Q: The target is an alpha/beta fold hydrolase from Pseudomonadota, and the binder is a 65-residue minibinder.
Target sequence: MTRLALFDTSARPDTEEAARRRRGLMALTRTGQFRGVTPRLLPSLLHPDAVEGPLGHEVRAMADRVGREAFLRQQLAILQRPDSRPMLPEIRLPTLVAVGERDILTPPELAEEIAAGIPGARLERIAQSGHLPTMEQPAAAAALMRGWLAG
Starting binder sequence: LEGAGEISVDFDVEPEQALREVLERLLERTKETSTLEAFAAKVKIRLNGEIKTVYIVMDVEFPGQ

This is the structural model for those sequences.
């Protein structure tokens, strides 16, 4: 039986303001220096407890490895995201929706919206986590998946 | 064989690293595509000796400068 697991995501497209900001960022990245995730930006990804520790350093290194070209592709993909909310009721797969409790990029409200729209979806918040629970709280994320897959 | 970007992981051995591997494999896909397919993978998960198939979506967006 195939299942669906959604981590820290949104069913909504960019607002006009967000799209404008994203296109501006992409233009700056094409013409300027790509710096990855700077220390100033790290709190938007990670729970505050992790920002200055080894995980914060690991995330910054990961972003550097991804590089400018892949970053631009990622931004373009997000810019093209359709409004998926009308499709949520048509999803028939057993679904887990998980979100870091302190996620700033895709806050828990967006996960609640997805879970409410998908019949029978299970919503789980991951404590002490921001946008990257598989890195920030790997034991909790794994236990959640394991328990859900077993049931 | 011709199935789209399929990932196989083992929850019976290192479940934490299995999820981490999914995330890192999705990041590698951003080097190949600019579509939303870069945020989703079909994952074959070994759990309790059995294979389970899960579509996993992770919005691995890095806010850059």
């Amino acid at each position: 039986m195939t299942r669906l697991a959604l981590f820290d995501t949104s069913a909504r497209p960019d607002t006009e303001e967000a799209a404008r900001r994203r296109r501006g960022l992409m233009a700056l990245t094409r013409t300027g220096q790509f710096r990855g995730v700077t220390p100033r930006l790290l709190p938007s990804l990670l729970h505050p407890d992790a920002v200055e520790g080894p995980l914060g350093h690991e995330v910054r290194a990961m972003a550097d490895r991804v590089g400018r070209e892949a970053f631009l592709r990622q931004q373009l993909a997000i810019l093209q995201r359709p409004d998926s909310r009308p499709m949520l009721p048509e999803i028939r797969l057993p679904t887990l929706v998980a979100v870091g409790e302190r996620d700033i990029l895709t806050p828990p409200e967006l996960a609640e919206e997805i879970a409410a729209g998908i019949p029978g979806a299970r919503l789980e918040r991951i404590a002490q986590s921001g946008h990257l629970p598989t890195m920030e709280q790997p034991a909790a994320a794994a236990a959640l998946m394991r328990g859900w897959l077993a049931g | 064989l011709e199935g789209a970007g399929e990932i196989s992981v083992d929850f019976d051995v290192e479940p934490e690293q299995a999820l981490r591997e999914v995330l890192e494999r999705l990041l590698e896909r951003t080097k190949e595509t600019s579509t939303l397919e870069a945020f989703a993978a079909k994952v074959k998960i070994r759990l309790n000796g059995e294979i389970k198939t899960v579509y996993i979506v992770m919005d691995v967006e890095f806010p850059g400068q």
Structures and binding outcomes alike are computed here, by scoring modelled interfaces; nothing is measured. The first step combines Phe11Tyr, in the loop before helix 1, with Tyr55Phe, on strand 3. May I ask you to tell me whether the double mutant is predicted to bind the target less or more avidly than the starting design?

A: About equally avidly, by prediction, so the starting design stays the running best. Phe11 rests on the target's Met145, and its backbone hydrogen-bonds to Arg146. Tyr11 instead hydrogen-bonds through its side chain to the backbone of Ala142 and lies against Ala142 and Arg146. At position 55, either ring covers the target's Thr2 while the binder's backbone pairs with Arg3 and Ala5. The tyrosine hydroxyl there seems dispensable, probably because the ring and backbone do the work.

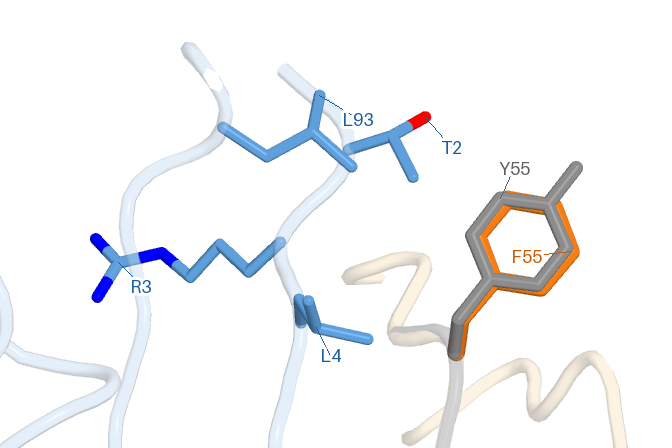
Close-up of Tyr55Phe, with the old side chain gray, the new one orange and target residues Thr2, Arg3, Leu4 and Leu93 blue. These views use one predicted model apiece and draw its polar contacts as dashes; the text counts only contacts that most of the models share.

Q: The next step takes Leu36Gln, in the loop after helix 1, Lys52Arg, on strand 3, and Phe62Ile, in the C-terminal loop. Does this variant lose affinity for the target?

A: No, predicted affinity is roughly preserved, and the running best is unchanged. Leu36 covers the target's Ala77 and Arg81; Gln36 hydrogen-bonds to Arg81 and to the backbone of Ala77. Arg52 keeps the side-chain bond to the backbone of Leu149 but brings its positive charge near the target's Arg3. Ile62 still reaches Val37 and Met62, though it loses Phe62's contacts with Leu45 and Ala63. Gains and losses may offset each other.

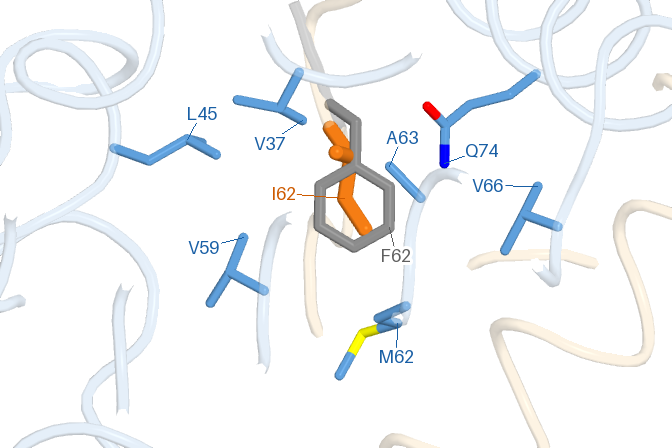
Close-up of Phe62Ile, with target residues Val37, Leu45, Val59, Met62, Ala63, Val66 and Gln74.

Q: Now Glu16Asp, on helix 1, with Ser34Thr, in the loop after it. Which better describes this variant: a predicted stronger binder than the running best, or a weaker one?

A: Neither; it is predicted to bind about equivalently, and the running best stays. Glu16 touches the target's Pro138 and Ala139, while the shorter Asp16 keeps only Ala139. Thr34 holds the same neighbours as Ser34, Arg73 and Leu76. Both changes are small and conserve the side chain's character, which probably explains the flat result.

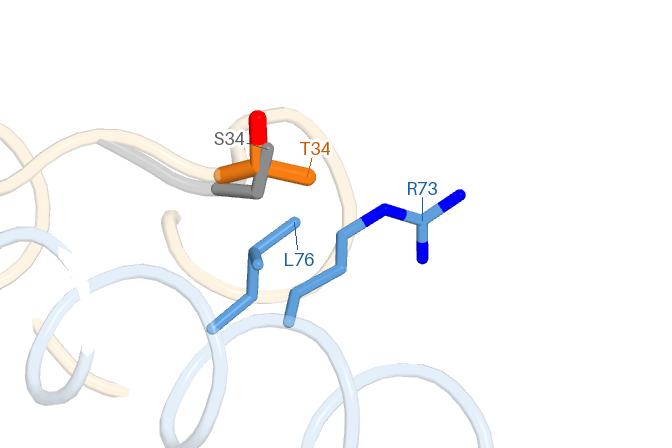
Close-up of Ser34Thr, with target residues Arg73 and Leu76.

Q: Next come two mutations in the C-terminal loop, Glu61Tyr and Gln65Phe. Can I order them without worrying about losing binding?

A: Yes, binding is expected to hold roughly steady, though with no gain to carry forward. Glu61 forms a salt bridge with the target's Arg22 and touches Ile78. Tyr61 gives up that charge pair and lies against Gln74, Ile78 and Leu105. Gln65 makes only glancing contacts; Phe65 settles on Leu25 and Leu28, and its backbone pairs with Gly36. The added nonpolar contact may compensate for the lost salt bridge.

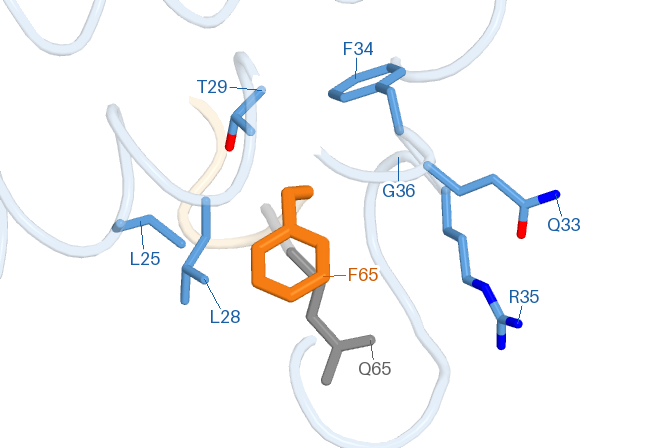
Close-up of Gln65Phe, with target residues Leu25, Leu28, Thr29, Gln33, Phe34, Arg35 and Gly36.

Q: The following step pairs Leu23Phe, on helix 1, with Ser34Ala, in the loop after it. May I ask you to tell me whether this variant is predicted to bind less or more avidly than the running best?

A: More avidly, by prediction, and it becomes the new running best. Leu23 meets only Met135 on the target; the larger Phe23 reaches Met62, Leu132 and Met135. Ala34 keeps Ser34's contacts with Arg73 and Leu76. The wider nonpolar contact at 23 is a plausible source of the gain, but the two mutations are not separated.

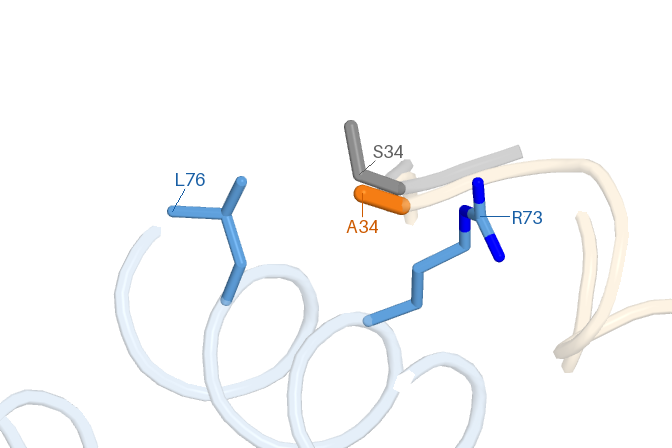
Close-up of Ser34Ala, with target residues Arg73 and Leu76.

Q: On that background, the next step is Pro15Ala with Arg20Gln, both on helix 1. Does this variant lose affinity for the target?

A: Yes, a plain loss is predicted, so the running best stays. Pro15 lies against the target's Arg146, and Ala15 scarcely reaches it. Arg20 forms a salt bridge with Glu58; Gln20, being uncharged, cannot, and makes only passing contacts. Losing that charge pair may well matter, though Pro15Ala could share the blame.

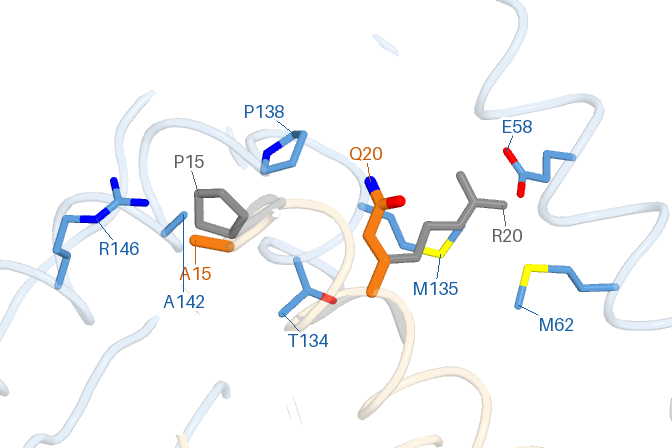
Close-up of Arg20Gln and Pro15Ala, with target residues Glu58, Met62, Thr134, Met135, Pro138, Ala142 and Arg146.

Q: Then Leu27Ile, on helix 1, and Val54Arg, on strand 3. Which better describes this variant: a predicted stronger binder than the running best, or a weaker one?

A: A much weaker one, by prediction; neither mutation is kept. Leu27 sits on the target's Met62 and Val66, and Ile27 keeps only Met62. Val54 nestles against Arg3, Leu4 and Trp148. Arg54 gains a hydrogen bond to the backbone of Met1 and touches Leu149, but loses Leu4 and Trp148 and places its positive charge near Arg3. That repulsion is a likely contributor, with the share of Leu27Ile unknown.

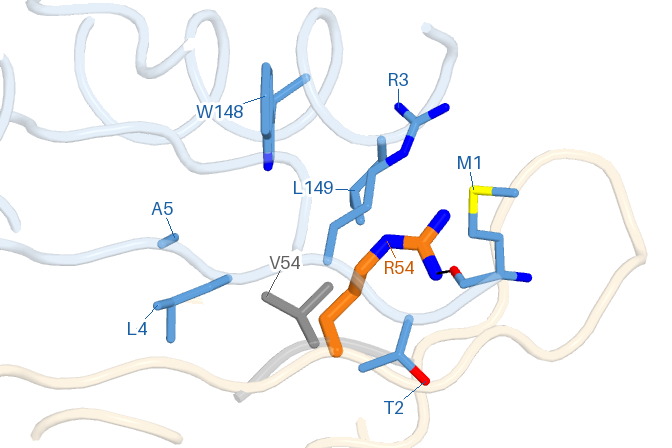
Close-up of Val54Arg, with target residues Met1, Thr2, Arg3, Leu4, Ala5, Trp148 and Leu149.

Q: Next, Leu19Tyr, on helix 1, with Ile56Val, on strand 3. Can I order this variant without worrying about losing binding?

A: No, binding is predicted to drop sharply, and the running best stands. Leu19 fits among the target's Thr134, Ala141, Ala142 and Met145. Tyr19 touches Phe7, Thr134 and Ala141 but leaves Ala142 and Met145. Val56, shorter than Ile56, loses its firm contact with Phe7. A bulkier, more polar side chain at 19 and a smaller one at 56 may both disturb this nonpolar patch.

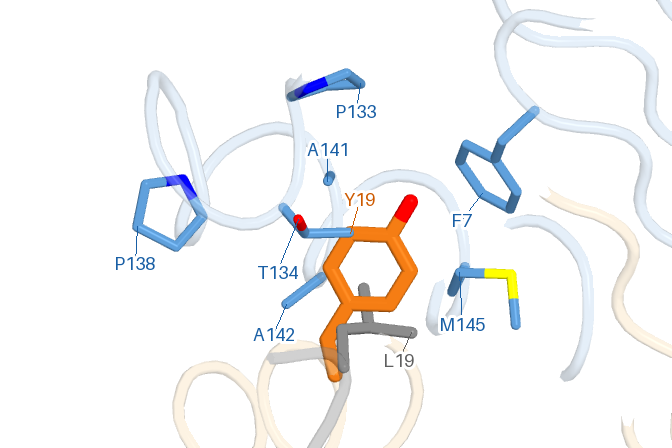
Close-up of Leu19Tyr, with target residues Phe7, Pro133, Thr134, Pro138, Ala141, Ala142 and Met145.

Q: The next step has three mutations: Leu1Met, at the N-terminus, Asp59Asn, in the loop after strand 3, and Phe62Leu, in the C-terminal loop. May I ask you to tell me whether this variant is predicted to bind less or more avidly than the running best?

A: More avidly, by prediction, so all three are carried forward. Position 1 has no steady contact in the new model. Asp59 forms a salt bridge with the target's Arg81 and a hydrogen bond to Thr9; Asn59 loses both, but still touches Thr9 and His131 and keeps its backbone bond to His131. Leu62 stays on Met62 and Ala63 while giving up Val37 and Leu45. These contacts do not explain the gain, and no single mutation can claim it.

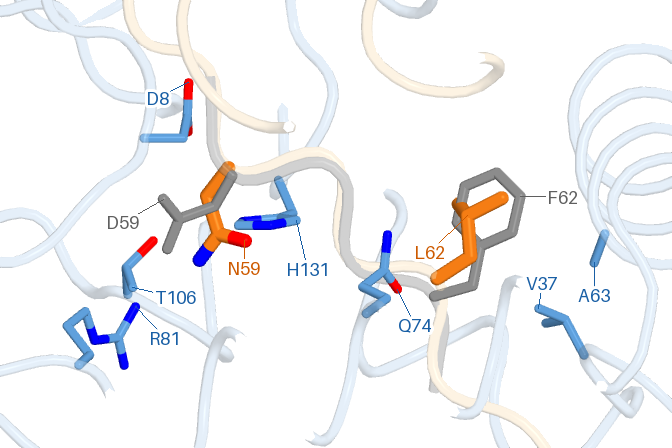
Close-up of Phe62Leu and Asp59Asn, with target residues Asp8, Val37, Ala63, Gln74, Arg81, Thr106 and His131.

Q: Now Glu16Asp returns, together with Leu27Asn, also on helix 1, and Thr35His, in the following loop. Does this variant lose affinity for the target?

A: Yes, a plain loss is predicted, and the running best is unchanged. Asp16 again keeps the target's Ala139 but not Pro138. Position 35 only grazes Ala77 with either residue. Leu27 gives up Met62 and Val66, and Asn27 hydrogen-bonds to Gln74 instead. Putting a polar side chain in a nonpolar spot is the likeliest cause, since Glu16Asp appeared earlier in a variant that held steady.

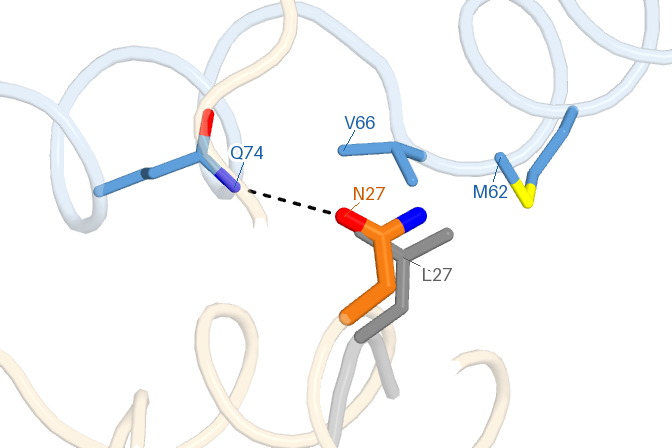
Close-up of Leu27Asn, with target residues Met62, Val66 and Gln74.

Q: The next pair is Phe11Glu, in the loop before helix 1, and Met58Asn, at the end of strand 3. Which better describes this variant: a predicted stronger binder than the running best, or a weaker one?

A: A far weaker one, by prediction, so the running best remains. Phe11 lies on the target's Met145 and Arg146, and its backbone bonds to Arg146; Glu11 has no steady contact at all. The binder's Glu14 picks up a salt bridge with Arg146, evidently without rescuing the design. Asn58 keeps Phe7 but loses Thr134. Replacing nonpolar side chains with polar ones probably hurts here, though the two effects are not separated.

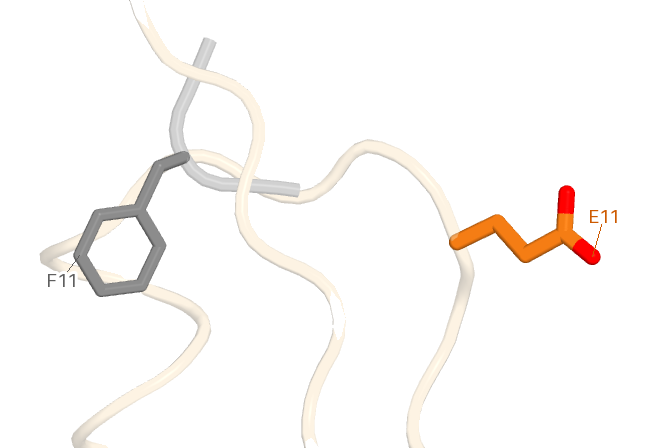
Close-up of Phe11Glu, with the old binder laid onto the new pose and no target residue close enough to be drawn.

Q: Next, Phe11Leu is combined with Glu21Lys, on helix 1, and Leu36Pro, in the loop after the helix. Can I order this variant without worrying about losing binding?

A: Yes, binding is predicted to improve, and this becomes the new running best. Leu11 keeps the target's Met145 and Arg146, without the backbone bond to Arg146. Position 21 has no steady target contact before or after. Pro36 trades Ala77 for Gln80 and stays on Arg81. Nearby, the binder's Thr30 gains a hydrogen bond to Gln74, and the backbone of Ala34 gains one to Gln80. Those new bonds may help, but the credit cannot be divided among the three mutations.

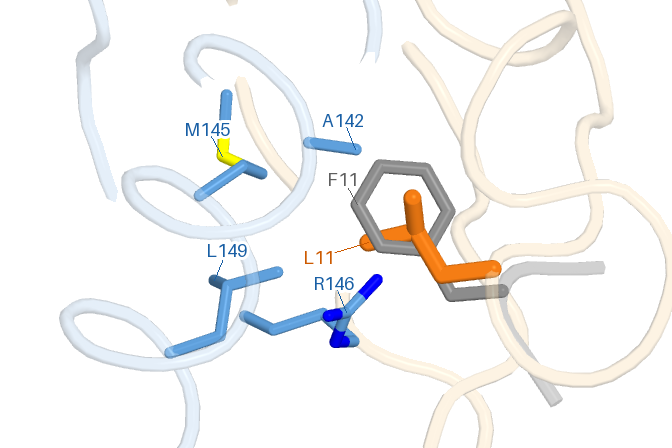
Close-up of Phe11Leu, with target residues Ala142, Met145, Arg146 and Leu149.

Q: From there, the step is Leu11His with Phe39Asp, the latter in the loop after helix 1. May I ask you to tell me whether this variant is predicted to bind less or more avidly than the running best?

A: Far less avidly, by prediction, and it is set aside. Leu11 touches the target's Met145 and Arg146; His11 holds neither. Phe39 covers Ala77 and Ile78, which Asp39 exchanges for a salt bridge with Arg81. That new charge pair apparently does not repay the nonpolar contact lost at the two positions.

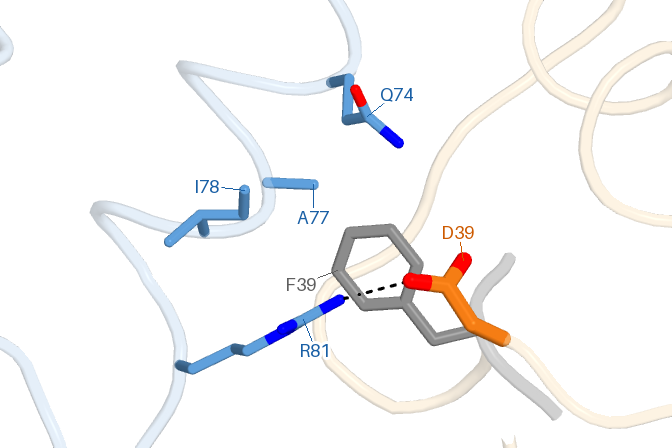
Close-up of Phe39Asp, with target residues Gln74, Ala77, Ile78 and Arg81.

Q: The next three are Val54Gly and Tyr55Leu, on strand 3, and Leu62Arg, in the C-terminal loop. Does this variant lose affinity for the target?

A: Yes, a large loss is predicted, leaving the running best in place. Gly54 has no side chain to cover the target's Arg3, Leu4 and Trp148. Leu55 keeps its backbone pairing with Arg3 and Ala5 but moves from Thr2 to Leu4. Arg62 leaves Met62 and Ala63 for Phe71 and loses its backbone bond to Gln74. Lost nonpolar cover at 54 and 62 is a reasonable explanation, with the shares unresolved.

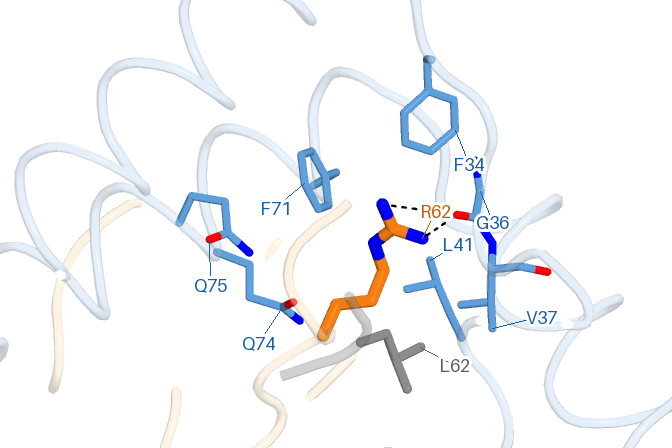
Close-up of Leu62Arg, with target residues Phe34, Gly36, Val37, Leu41, Phe71, Gln74 and Gln75.

Q: Then Glu16Asp again, on helix 1, with Gly64Ala, in the C-terminal loop. Which better describes this variant: a predicted stronger binder than the running best, or a weaker one?

A: Neither; predicted binding is about equivalent, so nothing changes hands. Asp16 once more keeps the target's Ala139 and drops Pro138. Ala64 adds contacts with Phe34, Gly36 and Phe71 where Gly64 has only light ones. One extra methyl group is probably too small a change to shift the prediction.

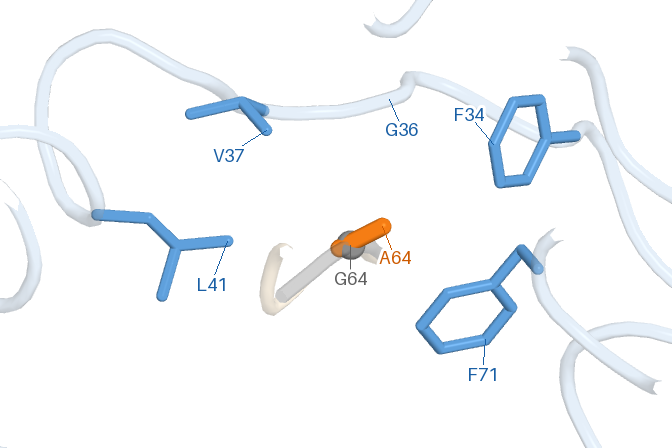
Close-up of Gly64Ala, with target residues Phe34, Gly36, Val37, Leu41 and Phe71.

Q: Next, Thr30Lys, on helix 1, and Val54Gln, on strand 3. Can I order this variant without worrying about losing binding?

A: No, binding is predicted to fall sharply, and the running best holds. Lys30 still touches the target's Gln74 but loses Thr30's hydrogen bond to it. Gln54 looks well connected, with hydrogen bonds to Trp148 and the backbone of Arg3 and contacts with Leu4, Ala5 and Met145. However, the neighbouring Thr53 loses its backbone pairing with Arg3. A polar side chain at 54 may disturb the strand more than its new bonds repay.

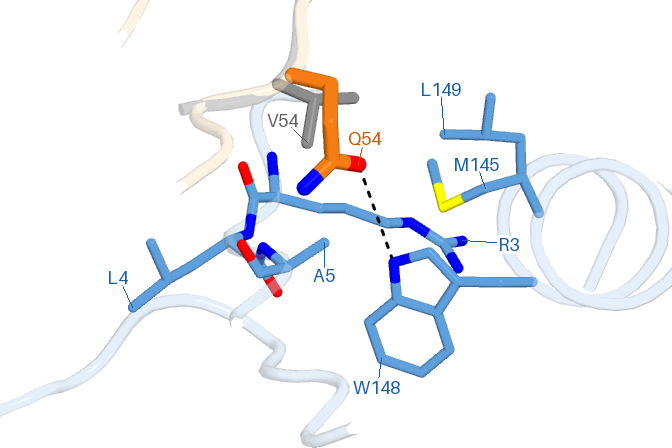
Close-up of Val54Gln, with target residues Arg3, Leu4, Ala5, Met145, Trp148 and Leu149.

Q: The next step reverses three earlier changes: Phe23Leu, on helix 1, Ala34Ser, in the loop after it, and Asn59Asp, in the loop after strand 3. May I ask you to tell me whether this variant is predicted to bind less or more avidly than the running best?

A: About equally avidly, by prediction, so the running best stays. Leu23 keeps the target's Met135 but loses Leu132. Ser34 holds every contact of Ala34. Asp59 regains its salt bridge with Arg81 and hydrogen bond to Thr9. Those polar contacts may offset the smaller side chain at 23, so neither set of residues looks essential in this background.

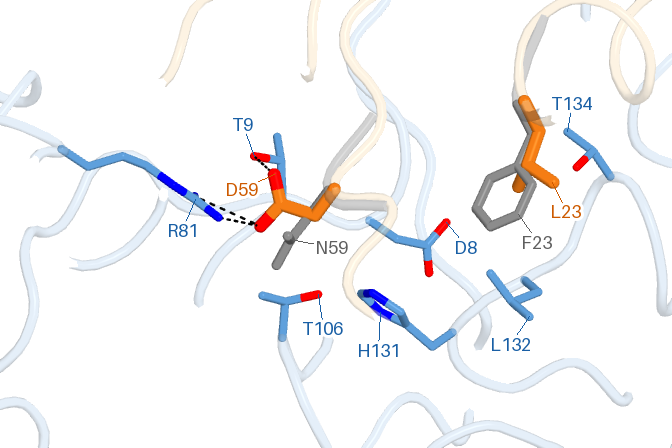
Close-up of Asn59Asp and Phe23Leu, with target residues Asp8, Thr9, Arg81, Thr106, His131, Leu132 and Thr134.

Q: Now Thr33Ala and Phe39Arg, in the loop after helix 1, with Lys52Ala, on strand 3. Does this variant lose affinity for the target?

A: No, predicted affinity is roughly preserved, and the running best is not replaced. Position 33 matters little to the contacts. Arg39 leaves the target's Ala77 and Ile78, hydrogen-bonds to Thr9 and lies along Arg81 despite their like charges. Ala52 still touches Leu149 but loses the side-chain bond to its backbone. The binder's Asn59 gains hydrogen bonds to Thr9 and Arg81, which may balance the losses.

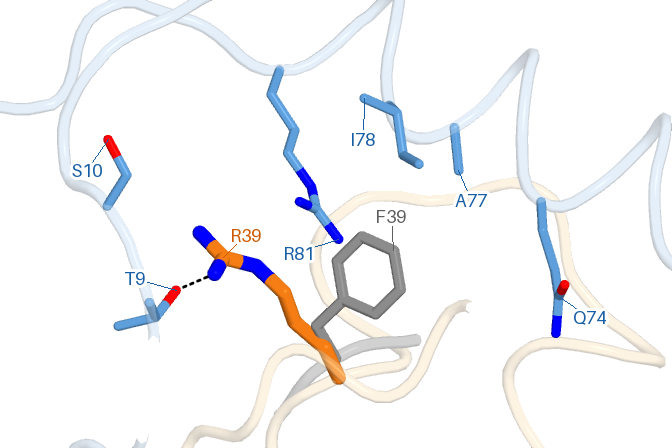
Close-up of Phe39Arg, with target residues Thr9, Ser10, Gln74, Ala77, Ile78 and Arg81.

Q: Which design is the best overall, and how does it compare with the start?

A: It is the one that arose with Phe11Leu, Glu21Lys and Leu36Pro, on top of Leu1Met, Leu23Phe, Ser34Ala, Asp59Asn and Phe62Leu. It is predicted to bind far better than the starting design.
Final binder sequence: MEGAGEISVDLDVEPEQALRKVFERLLERTKETATPEAFAAKVKIRLNGEIKTVYIVMNVELPGQ

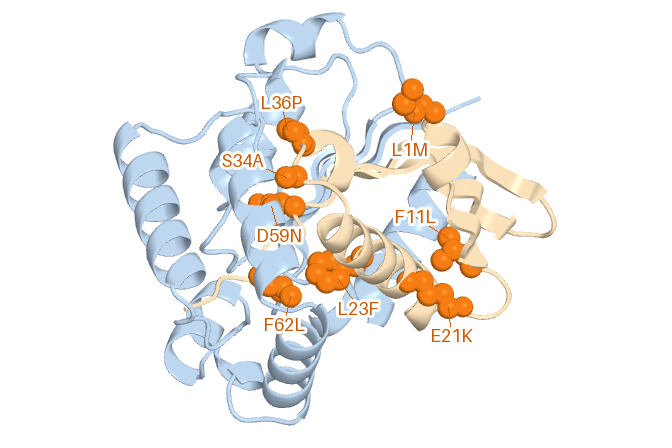
The whole final complex, with the target pale blue, the binder pale orange and the side chains that differ from the start shown as orange spheres.

Q: What, then, does this target want from a binder?

A: The predictions favor a nonpolar core with a few well-placed polar contacts. On helix 1, they favor leucine at 19 and 27, against the target's Met145 and Met62 regions, and leucine or phenylalanine at 23, over Met135. Arginine at 20 pairs with Glu58 and looks worth keeping, although its loss was modelled only alongside Pro15Ala.

Before the helix, position 11 suits phenylalanine, tyrosine or leucine beside Met145 and Arg146; glutamate and histidine both lose that contact in much weaker designs. On strand 3, valine at 54 is the clearest preference: arginine, glycine and glutamine each accompany a large predicted loss, though never alone. The strand's backbone pairing with Arg3, Ala5 and Phe7 deserves protection, and isoleucine at 56 is the safer choice beside Phe7.

In the C-terminal loop, position 62 accepts phenylalanine, isoleucine or leucine, while arginine appears only in a much weaker triple mutant. Other sites are more forgiving: 16 takes glutamate or aspartate, 34 serine, threonine or alanine, 36 leucine, glutamine or proline, 52 lysine, arginine or alanine, and 59 aspartate or asparagine. Position 39 accepts phenylalanine or arginine, but aspartate is doubtful. The main thing to avoid is trading buried nonpolar contact for a new hydrogen bond or salt bridge: at 27, 39 and 54, such trades came with predicted losses, though Phe39Arg shows the rule is not absolute.